An antibody Fv against an HPr family protein from Priestia

The starting design is an antibody Fv that sits across the strands of an HPr family phosphocarrier protein from Priestia and reaches onto a neighbouring helix. Every structure and outcome here is a computed prediction, and nothing has been measured in an assay.

Target: MSNIVSFNLAGSRLTLKEMTYLYKLTKTHGCKIFFYKDLEICNVAELTKLVPFTLTAKKTQETYVVVEGEDISAVTDKVSKLLEKQEQLASI

Starting design: VH: QVQLVQSGAEVKKPGASVKVSCKASGYTSTIYLDNWMRQAPGQGLEWMGWIAGFAGQTKYADKFQGRVTFTLDTSISTAYMELSRLRSDDTAVYYCARLGLGEPIEEYWGQGTLVTVSS VL: DVVMTQSPLSLPVTLGQPASISCRSSQSLLSDLGNTYLHWYLQKPGQSPQLLIYKVSNRASGVPDRFSGSGSGTDFTLKISRVEAEDVGVYYCMQSLGGRGTFGQGTKLEIK

The two are predicted to dock like this:
Amino acid sequence: MSNIVSFNLAGSRLTLKEMTYLYKLTKTHGCKIFFYKDLEICNVAELTKLVPFTLTAKKTQETYVVVEGEDISAVTDKVSKLLEKQEQLASI
Amino acid sequence: QVQLVQSGAEVKKPGASVKVSCKASGYTSTIYLDNWMRQAPGQGLEWMGWIAGFAGQTKYADKFQGRVTFTLDTSISTAYMELSRLRSDDTAVYYCARLGLGEPIEEYWGQGTLVTVSS
Amino acid sequence: DVVMTQSPLSLPVTLGQPASISCRSSQSLLSDLGNTYLHWYLQKPGQSPQLLIYKVSNRASGVPDRFSGSGSGTDFTLKISRVEAEDVGVYYCMQSLGGRGTFGQGTKLEIK
């Protein structure tokens, strides 16, 4: 059964290293990860498009990380932990 | 084959509310939104807003903010639009449309629901 | 608030002849990522609207190649290279920049 979980970045920005980590998760766990903002999506596998996609987000825009797959609990836990670090930094 | 089937026509009095349903069937992407539009008799299309269930996000046109609510029941693949405090100028055909966000863009429209508001 | 203005609002055309519909937005529809959020819809008589062209120039599935879109910034054009009887209806441009939609007034295309 395919599942989907979304995470609101809440103004946080991911580094290229963190985006690459998310891409690697799709390969090791067989899931899909997308960024979503204002009716646009960008697959994490398309790093050349993803970097400008995330860098151009305004403070008032909501950017989401979306995980889709059949057995995604391990991936979503890892994404959640990554975003906890970003949430802490963004709150400063 | 993807189909969107909307609930039947309704006749309402001013001040009432109406809830229009839109049931999708067939294969669909998990990353989609449901748009709502309306068209008064002899007039053009008017965008009302959308609901993106995967993100828990709604957007309402300013004109309808505070009077319209979109909901989605994913277990039966059905979107709902509820419009409250109806006026005679809310008489229109109401449309739902499902937009898949992946490329190539695909969009499917319901058949429309006539809502007539008269005293 | 983005205003979308179409011209002409009525377009009688002889079968087999080209047709052109203009759409102007009150502000640029170009996103920070280089996508332009201008779309075209066709509503045939008695039917629901259907997507014809998305993001200026991309034909939706099943749309004949006699339909083409062009433009940038605030000025956009839909062209039909040779009008057929099945092309009769009302054409709408629509913008969706920032997730907020606005339709143009519509252009009624009919056969002379």

Binder residues carry H: for the heavy chain or L: for the light chain, and target residues have no prefix. Numbering is sequential along each chain.

The heavy chain covers the strands around Ile4, Phe34, Tyr36, Ile41, Tyr64 and Val66, while H:Leu33 and H:Trp50 meet the loop residue Leu39. CDR-L1 contacts Glu40 and the helix at Pro52, Phe53 and Thr56. Each step is made on, and compared with, the parent sequence, meaning the best design so far.

The first step is L:Gly98Ile in CDR-L3, where the glycine only grazes Asp38. The edit is predicted to hurt binding and is dropped. The variant cannot be placed reliably, so there are no contacts to explain the loss, though a branched side chain may fit poorly here.

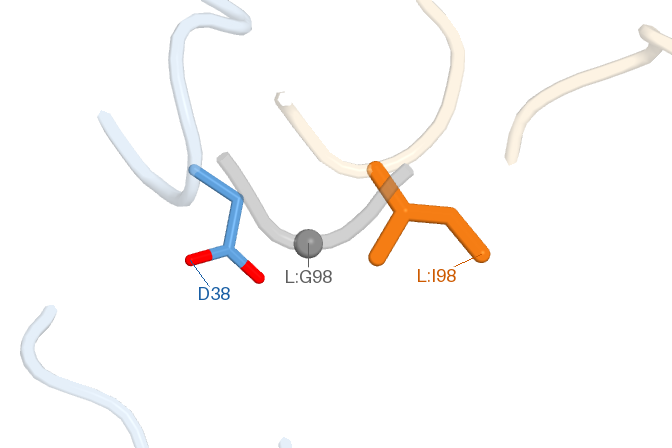
L:Gly98Ile beside Asp38, with the old side chain in gray, the new one in orange and target residues in blue. Each close-up shows one of several predicted models, with close polar atoms joined by dashes; some don't hold up in repeat predictions, and the text doesn't count them.

H:Leu101Tyr replaces a CDR-H3 leucine that rests on Tyr36 and Ile41. With it, the binder is expected to grip the target far worse, and the leucine stays. No dependable pose emerges. Perhaps the longer, rigid ring cannot use the space that suits leucine.

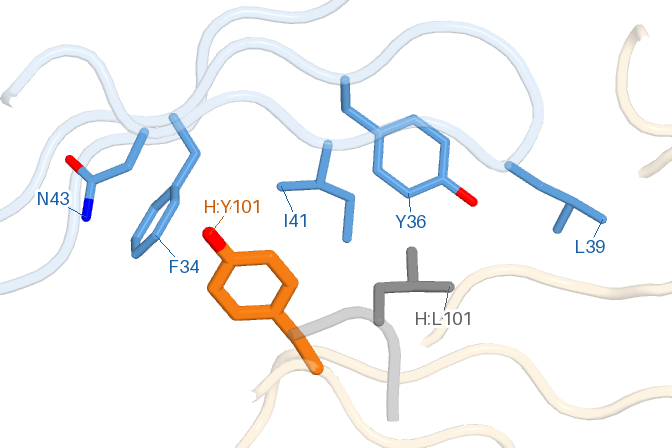
H:Leu101Tyr with Tyr36, Leu39 and Ile41.

L:Leu33Pro changes the CDR-L1 residue lying against Pro52 and Phe53. According to the prediction, this makes the binder far worse at holding the target, so it is set aside. The bound arrangement is uncertain, but proline restricts the backbone and removes an amide hydrogen, which could distort the loop.

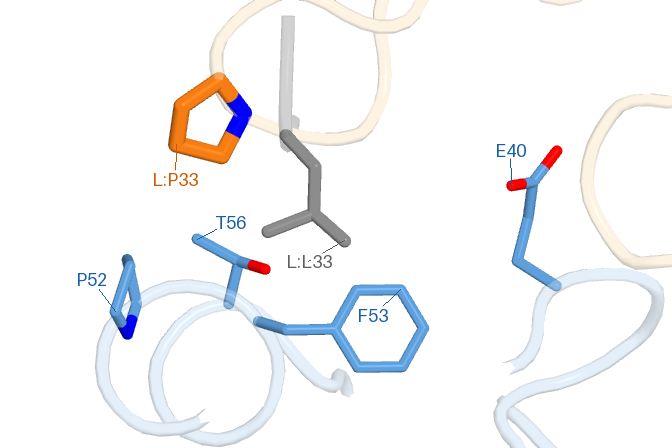
L:Leu33Pro near Glu40, Pro52 and Phe53.

H:Ala55Phe enlarges a CDR-H2 residue that touches Tyr36 and Tyr64. Predicted affinity worsens, and alanine is retained. The ring meets Ser6 and Tyr36 but not Tyr64. Although L:Leu33 picks up Glu40, H:Ile31 leaves Phe34 and H:Phe54 loses its backbone hydrogen bond to Ser6. The bulk probably shifts the loop on the strands.

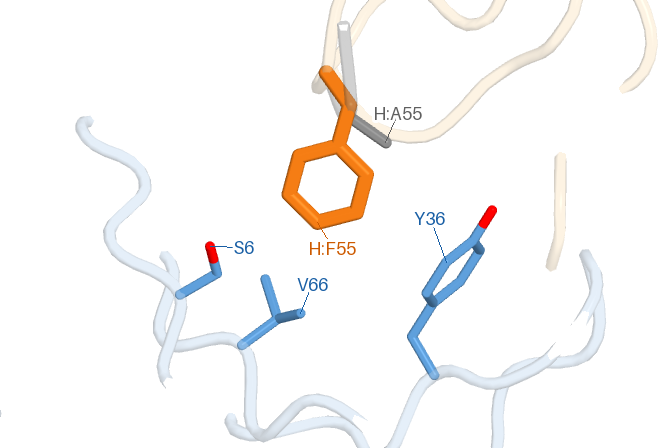
H:Ala55Phe with Ser6, Tyr36 and Val66, the old binder overlaid on the new pose.

H:Gly102Lys and L:Gly99Pro come together. The first glycine brushes Ile41, and the second Asp38 and Leu39. In the calculation the pair hurts binding badly, and neither is kept. No trustworthy pose results. A charge beside a hydrophobic patch or a stiffened CDR-L3 could be responsible, and this step cannot separate them.

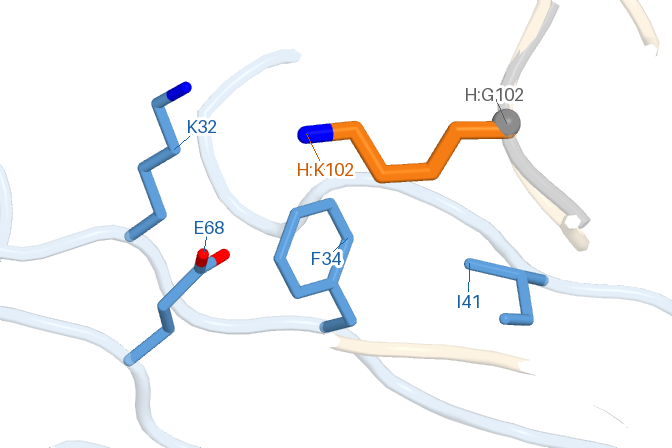
H:Gly102Lys with Lys32, Phe34, Ile41 and Glu68.

H:Ala52Val, at an alanine just touching Tyr36, is paired with H:Leu101Val, at the leucine on Tyr36 and Ile41. With both, the modelled grip is far worse, and the parent sequence stands. The new contacts cannot be read with confidence. Valine might crowd H:52, fall short of the target at H:101, or both.

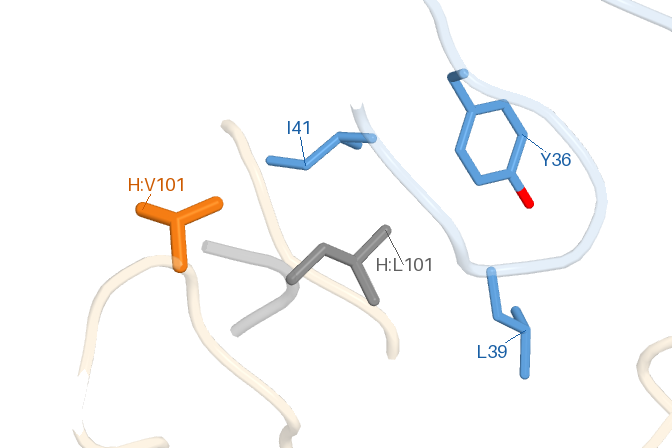
H:Leu101Val with Tyr36, Leu39 and Ile41, the variant overlaid on the earlier design's pose.

H:Phe54Asp replaces a ring that covers Ile4, Tyr36 and Val66 while its backbone bonds to Ser6. The prediction makes this binder far worse at holding the target, so phenylalanine remains. There is no reliable pose, but a short carboxylate would plausibly give up that packing and be costly to bury on a largely nonpolar surface.

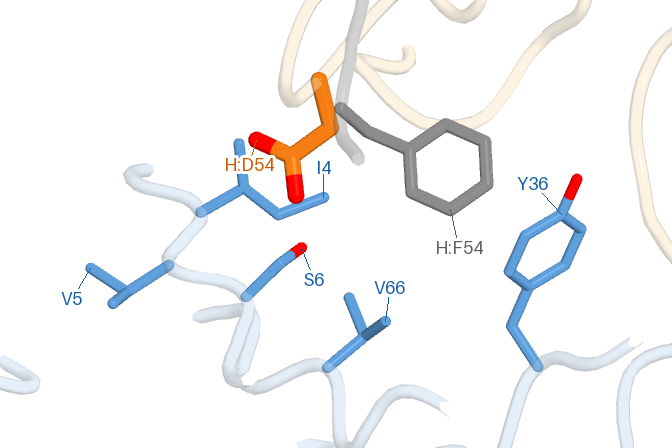
H:Phe54Asp with Ile4, Ser6, Tyr36 and Val66, the variant overlaid on the earlier design's pose.

H:Gly102Val adds a side chain where glycine scarcely reaches Ile41. Computed affinity improves, and the edit enters the parent sequence. Valine settles against Phe34, H:Ile31 gains Ile41 and Val66, and H:Lys59 forms a salt bridge with Asp38, though H:Leu101 lets go of Ile41. A compact hydrophobic group likely fills space that glycine leaves empty.

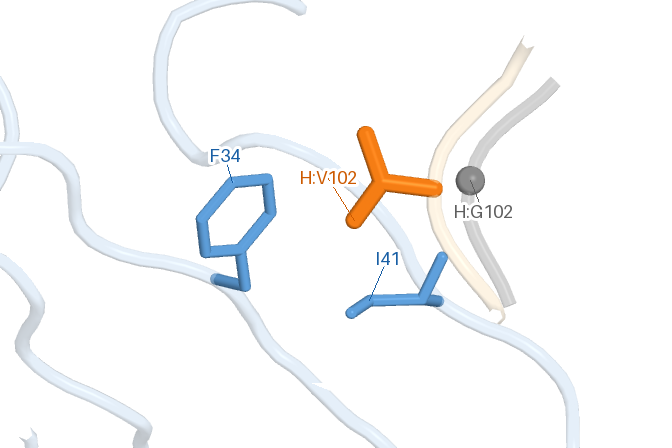
H:Gly102Val beside Phe34 and Ile41.

H:Ala55Val returns to the alanine against Tyr36 and Tyr64. The edit is predicted to help binding and is carried forward. Valine keeps both tyrosines, while the H:Lys59 salt bridge to Asp38 disappears. With the same partners as alanine, the likely gain is a closer fit, without the displacement that phenylalanine seems to cause.

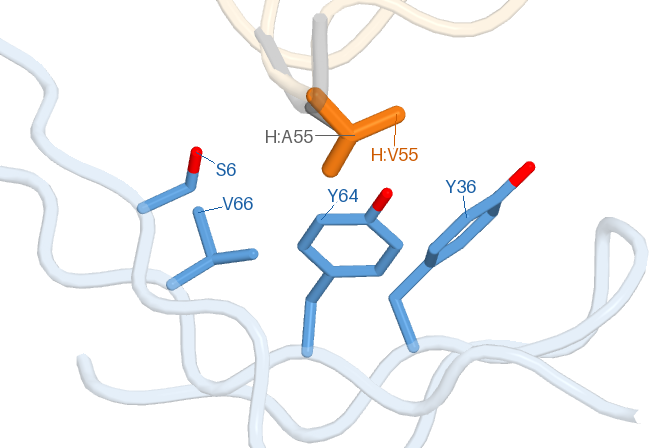
H:Ala55Val with Ser6, Tyr36, Tyr64 and Val66.

L:Leu33Ser shortens a leucine that now contacts Glu40, Pro52 and Phe53. The expected grip is about the same, and the parent sequence is unchanged. Serine only skims Glu40. L:Asp32 trades Thr56 for a salt bridge to Lys58, L:Asn35 replaces L:Ser31 in bonding to Glu40, and H:Gln57 leans on Tyr36. These shifts may compensate, suggesting that proline's earlier cost lies more in the backbone than in lost packing.

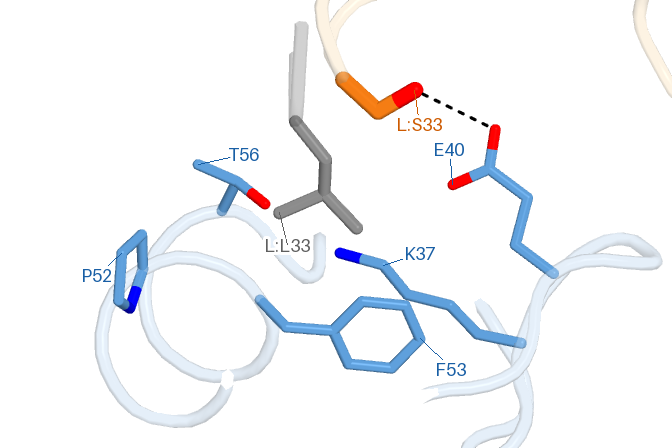
L:Leu33Ser near Glu40, Pro52 and Phe53.

H:Phe54Leu puts an aliphatic side chain in place of the ring on Ile4, Tyr36 and Val66. By the prediction, the binder becomes far worse at holding the target, and the edit is discarded. Leucine preserves Val66 and the backbone bond to Ser6 but misses Ile4 and Tyr36. Hydrophobicity alone seems insufficient, and the ring's breadth probably matters.

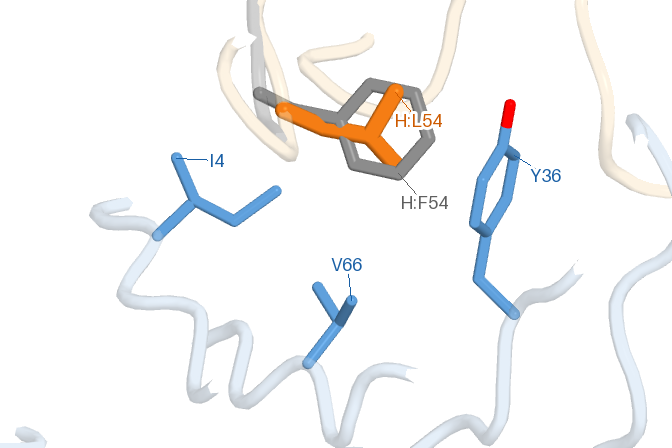
H:Phe54Leu with Ile4, Tyr36 and Val66.

L:Leu33Phe offers a ring where leucine meets Glu40, Pro52 and Phe53. Predicted affinity is roughly maintained, so leucine stays. Phenylalanine touches Glu40 and Phe53, and as with serine, L:Asp32 pairs with Lys58 and L:Asn35 bonds to Glu40. The loop appears to adjust around quite different side chains.

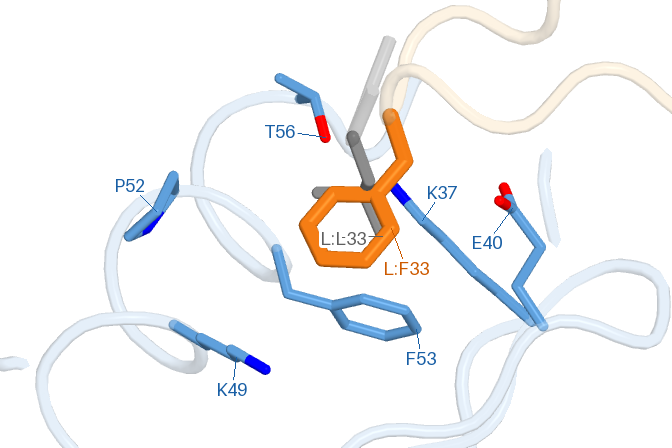
L:Leu33Phe near Glu40, Lys49, Pro52 and Phe53.

H:Leu33Val trims a CDR-H1 residue on Leu39, while L:Tyr37Leu replaces a tyrosine that lies against Glu40 and hydrogen bonds to it. Together they help computed binding, and both join the parent sequence. Each keeps its partner, though leucine cannot make the hydrogen bond. H:Leu101 gains Leu39 and Ile41, H:Val102 moves from Phe34 to Ile41, and L:Leu33 leaves Pro52. The smaller side chains may let CDR-H3 seat more closely, but neither edit can be credited alone.

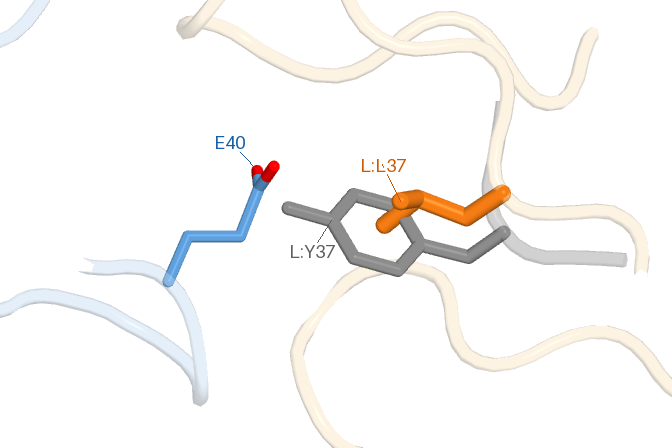
L:Tyr37Leu beside Glu40.

H:Gln57Lys changes a hydrogen bond partner of Tyr36. With it comes L:Asp32Ser, at an aspartate that now touches Phe53, forms a salt bridge with Lys37 and bonds to Thr56. The modelled grip is about the same, and neither is adopted. Lysine pairs with Glu62 and lies along Tyr64, serine hydrogen bonds to Lys37, and H:Val102 regains Phe34. One set of polar contacts may simply offset another.

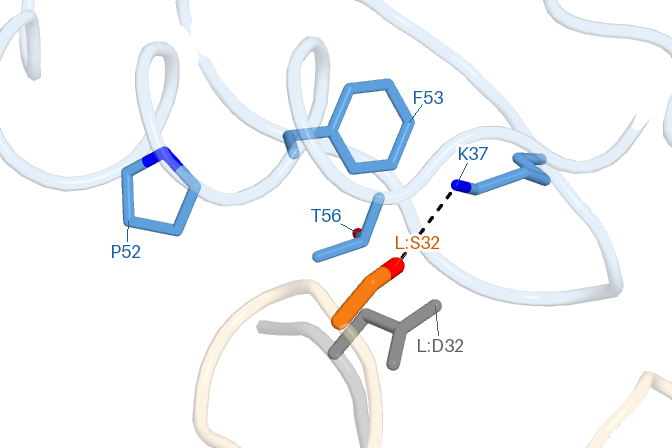
L:Asp32Ser with Lys37, Phe53 and Thr56.

H:Gly53Leu alters a glycine with no lasting target contact, and H:Val55Trp enlarges the valine on Tyr36 and Tyr64. According to the prediction, the pair makes the binder worse at holding the target, so both are dropped. H:Leu53 finds no steady partner. Tryptophan adds Ser6 and Val66, H:Gln57 reaches Tyr64 and L:Leu33 reaches Lys49, but H:Ile31 loses Ile4, and H:Phe54 loses Tyr36 and its Ser6 bond. The resemblance to H:Ala55Phe suggests crowding, although replacing the glycine may contribute.

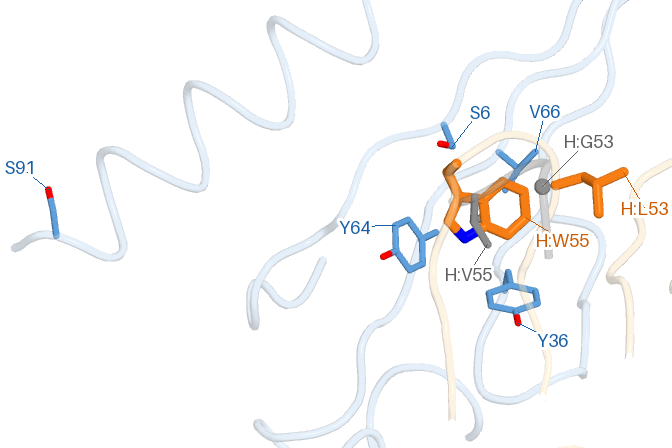
H:Val55Trp and H:Gly53Leu with Ser6, Tyr36, Tyr64 and Val66.

H:Thr30Leu replaces a threonine hydrogen bonded to Glu68, and L:Gly98Asn changes the glycine grazing Asp38. Expected affinity holds about level, and the parent sequence stands. Leucine lies against Ser2, Asn3 and Ile4, asparagine still hardly meets Asp38, and H:Val102 picks up Phe34. New packing may balance the lost bond, and asparagine may suit CDR-L3 better than isoleucine does, though opposing effects could be hidden.

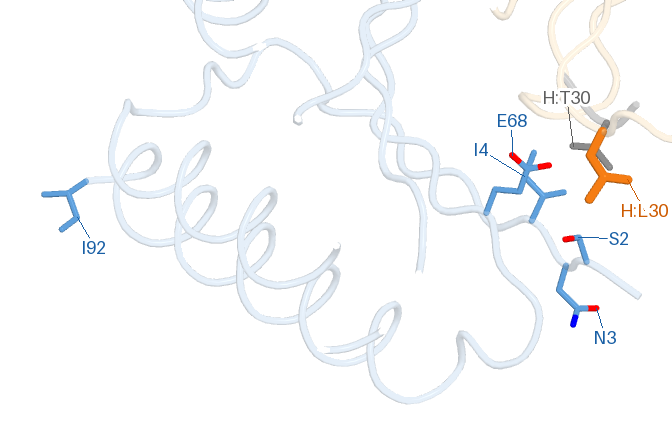
H:Thr30Leu with Ser2, Asn3, Ile4 and Glu68.

The best design in the series carries H:Leu33Val, H:Ala55Val, H:Gly102Val and L:Tyr37Leu. Its predicted binding ranks far above that of the start, and its interface is modelled with confidence.

Final design: VH: QVQLVQSGAEVKKPGASVKVSCKASGYTSTIYVDNWMRQAPGQGLEWMGWIAGFVGQTKYADKFQGRVTFTLDTSISTAYMELSRLRSDDTAVYYCARLGLVEPIEEYWGQGTLVTVSS VL: DVVMTQSPLSLPVTLGQPASISCRSSQSLLSDLGNTLLHWYLQKPGQSPQLLIYKVSNRASGVPDRFSGSGSGTDFTLKISRVEAEDVGVYYCMQSLGGRGTFGQGTKLEIK

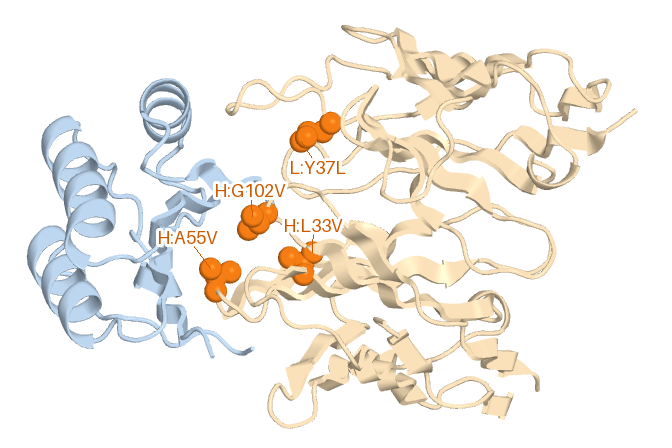
The whole final complex, with the target in pale blue, the binder in pale orange and the side chains that differ from the start as orange spheres.

For this target, the predictions favor closely fitted hydrophobic side chains over the strands. That means phenylalanine at H:54, spanning Ile4, Tyr36 and Val66 with its backbone bonded to Ser6, and leucine at H:101, against Tyr36, Leu39 and Ile41. Valine is the preferred neighbour among those tried at H:55 and H:102. H:Ile31 and H:Trp50 complete this surface but are never varied. Valine at H:33 and leucine at L:37 are favored as a pair, with L:Ser31 and L:Asn35 supplying hydrogen bonds to Glu40.

The predictions are more forgiving at L:33, which accepts serine, leucine or phenylalanine, and apparently at H:30, H:57 and L:32, which change only in paired edits. They disfavor aspartate or leucine at H:54, large aromatics at H:55, tyrosine at H:101, proline at L:33 and isoleucine at L:98, as well as the pairs H:Gly102Lys with L:Gly99Pro and H:Ala52Val with H:Leu101Val. Above all, they favor filling small gaps while leaving H:Phe54 seated on the strands.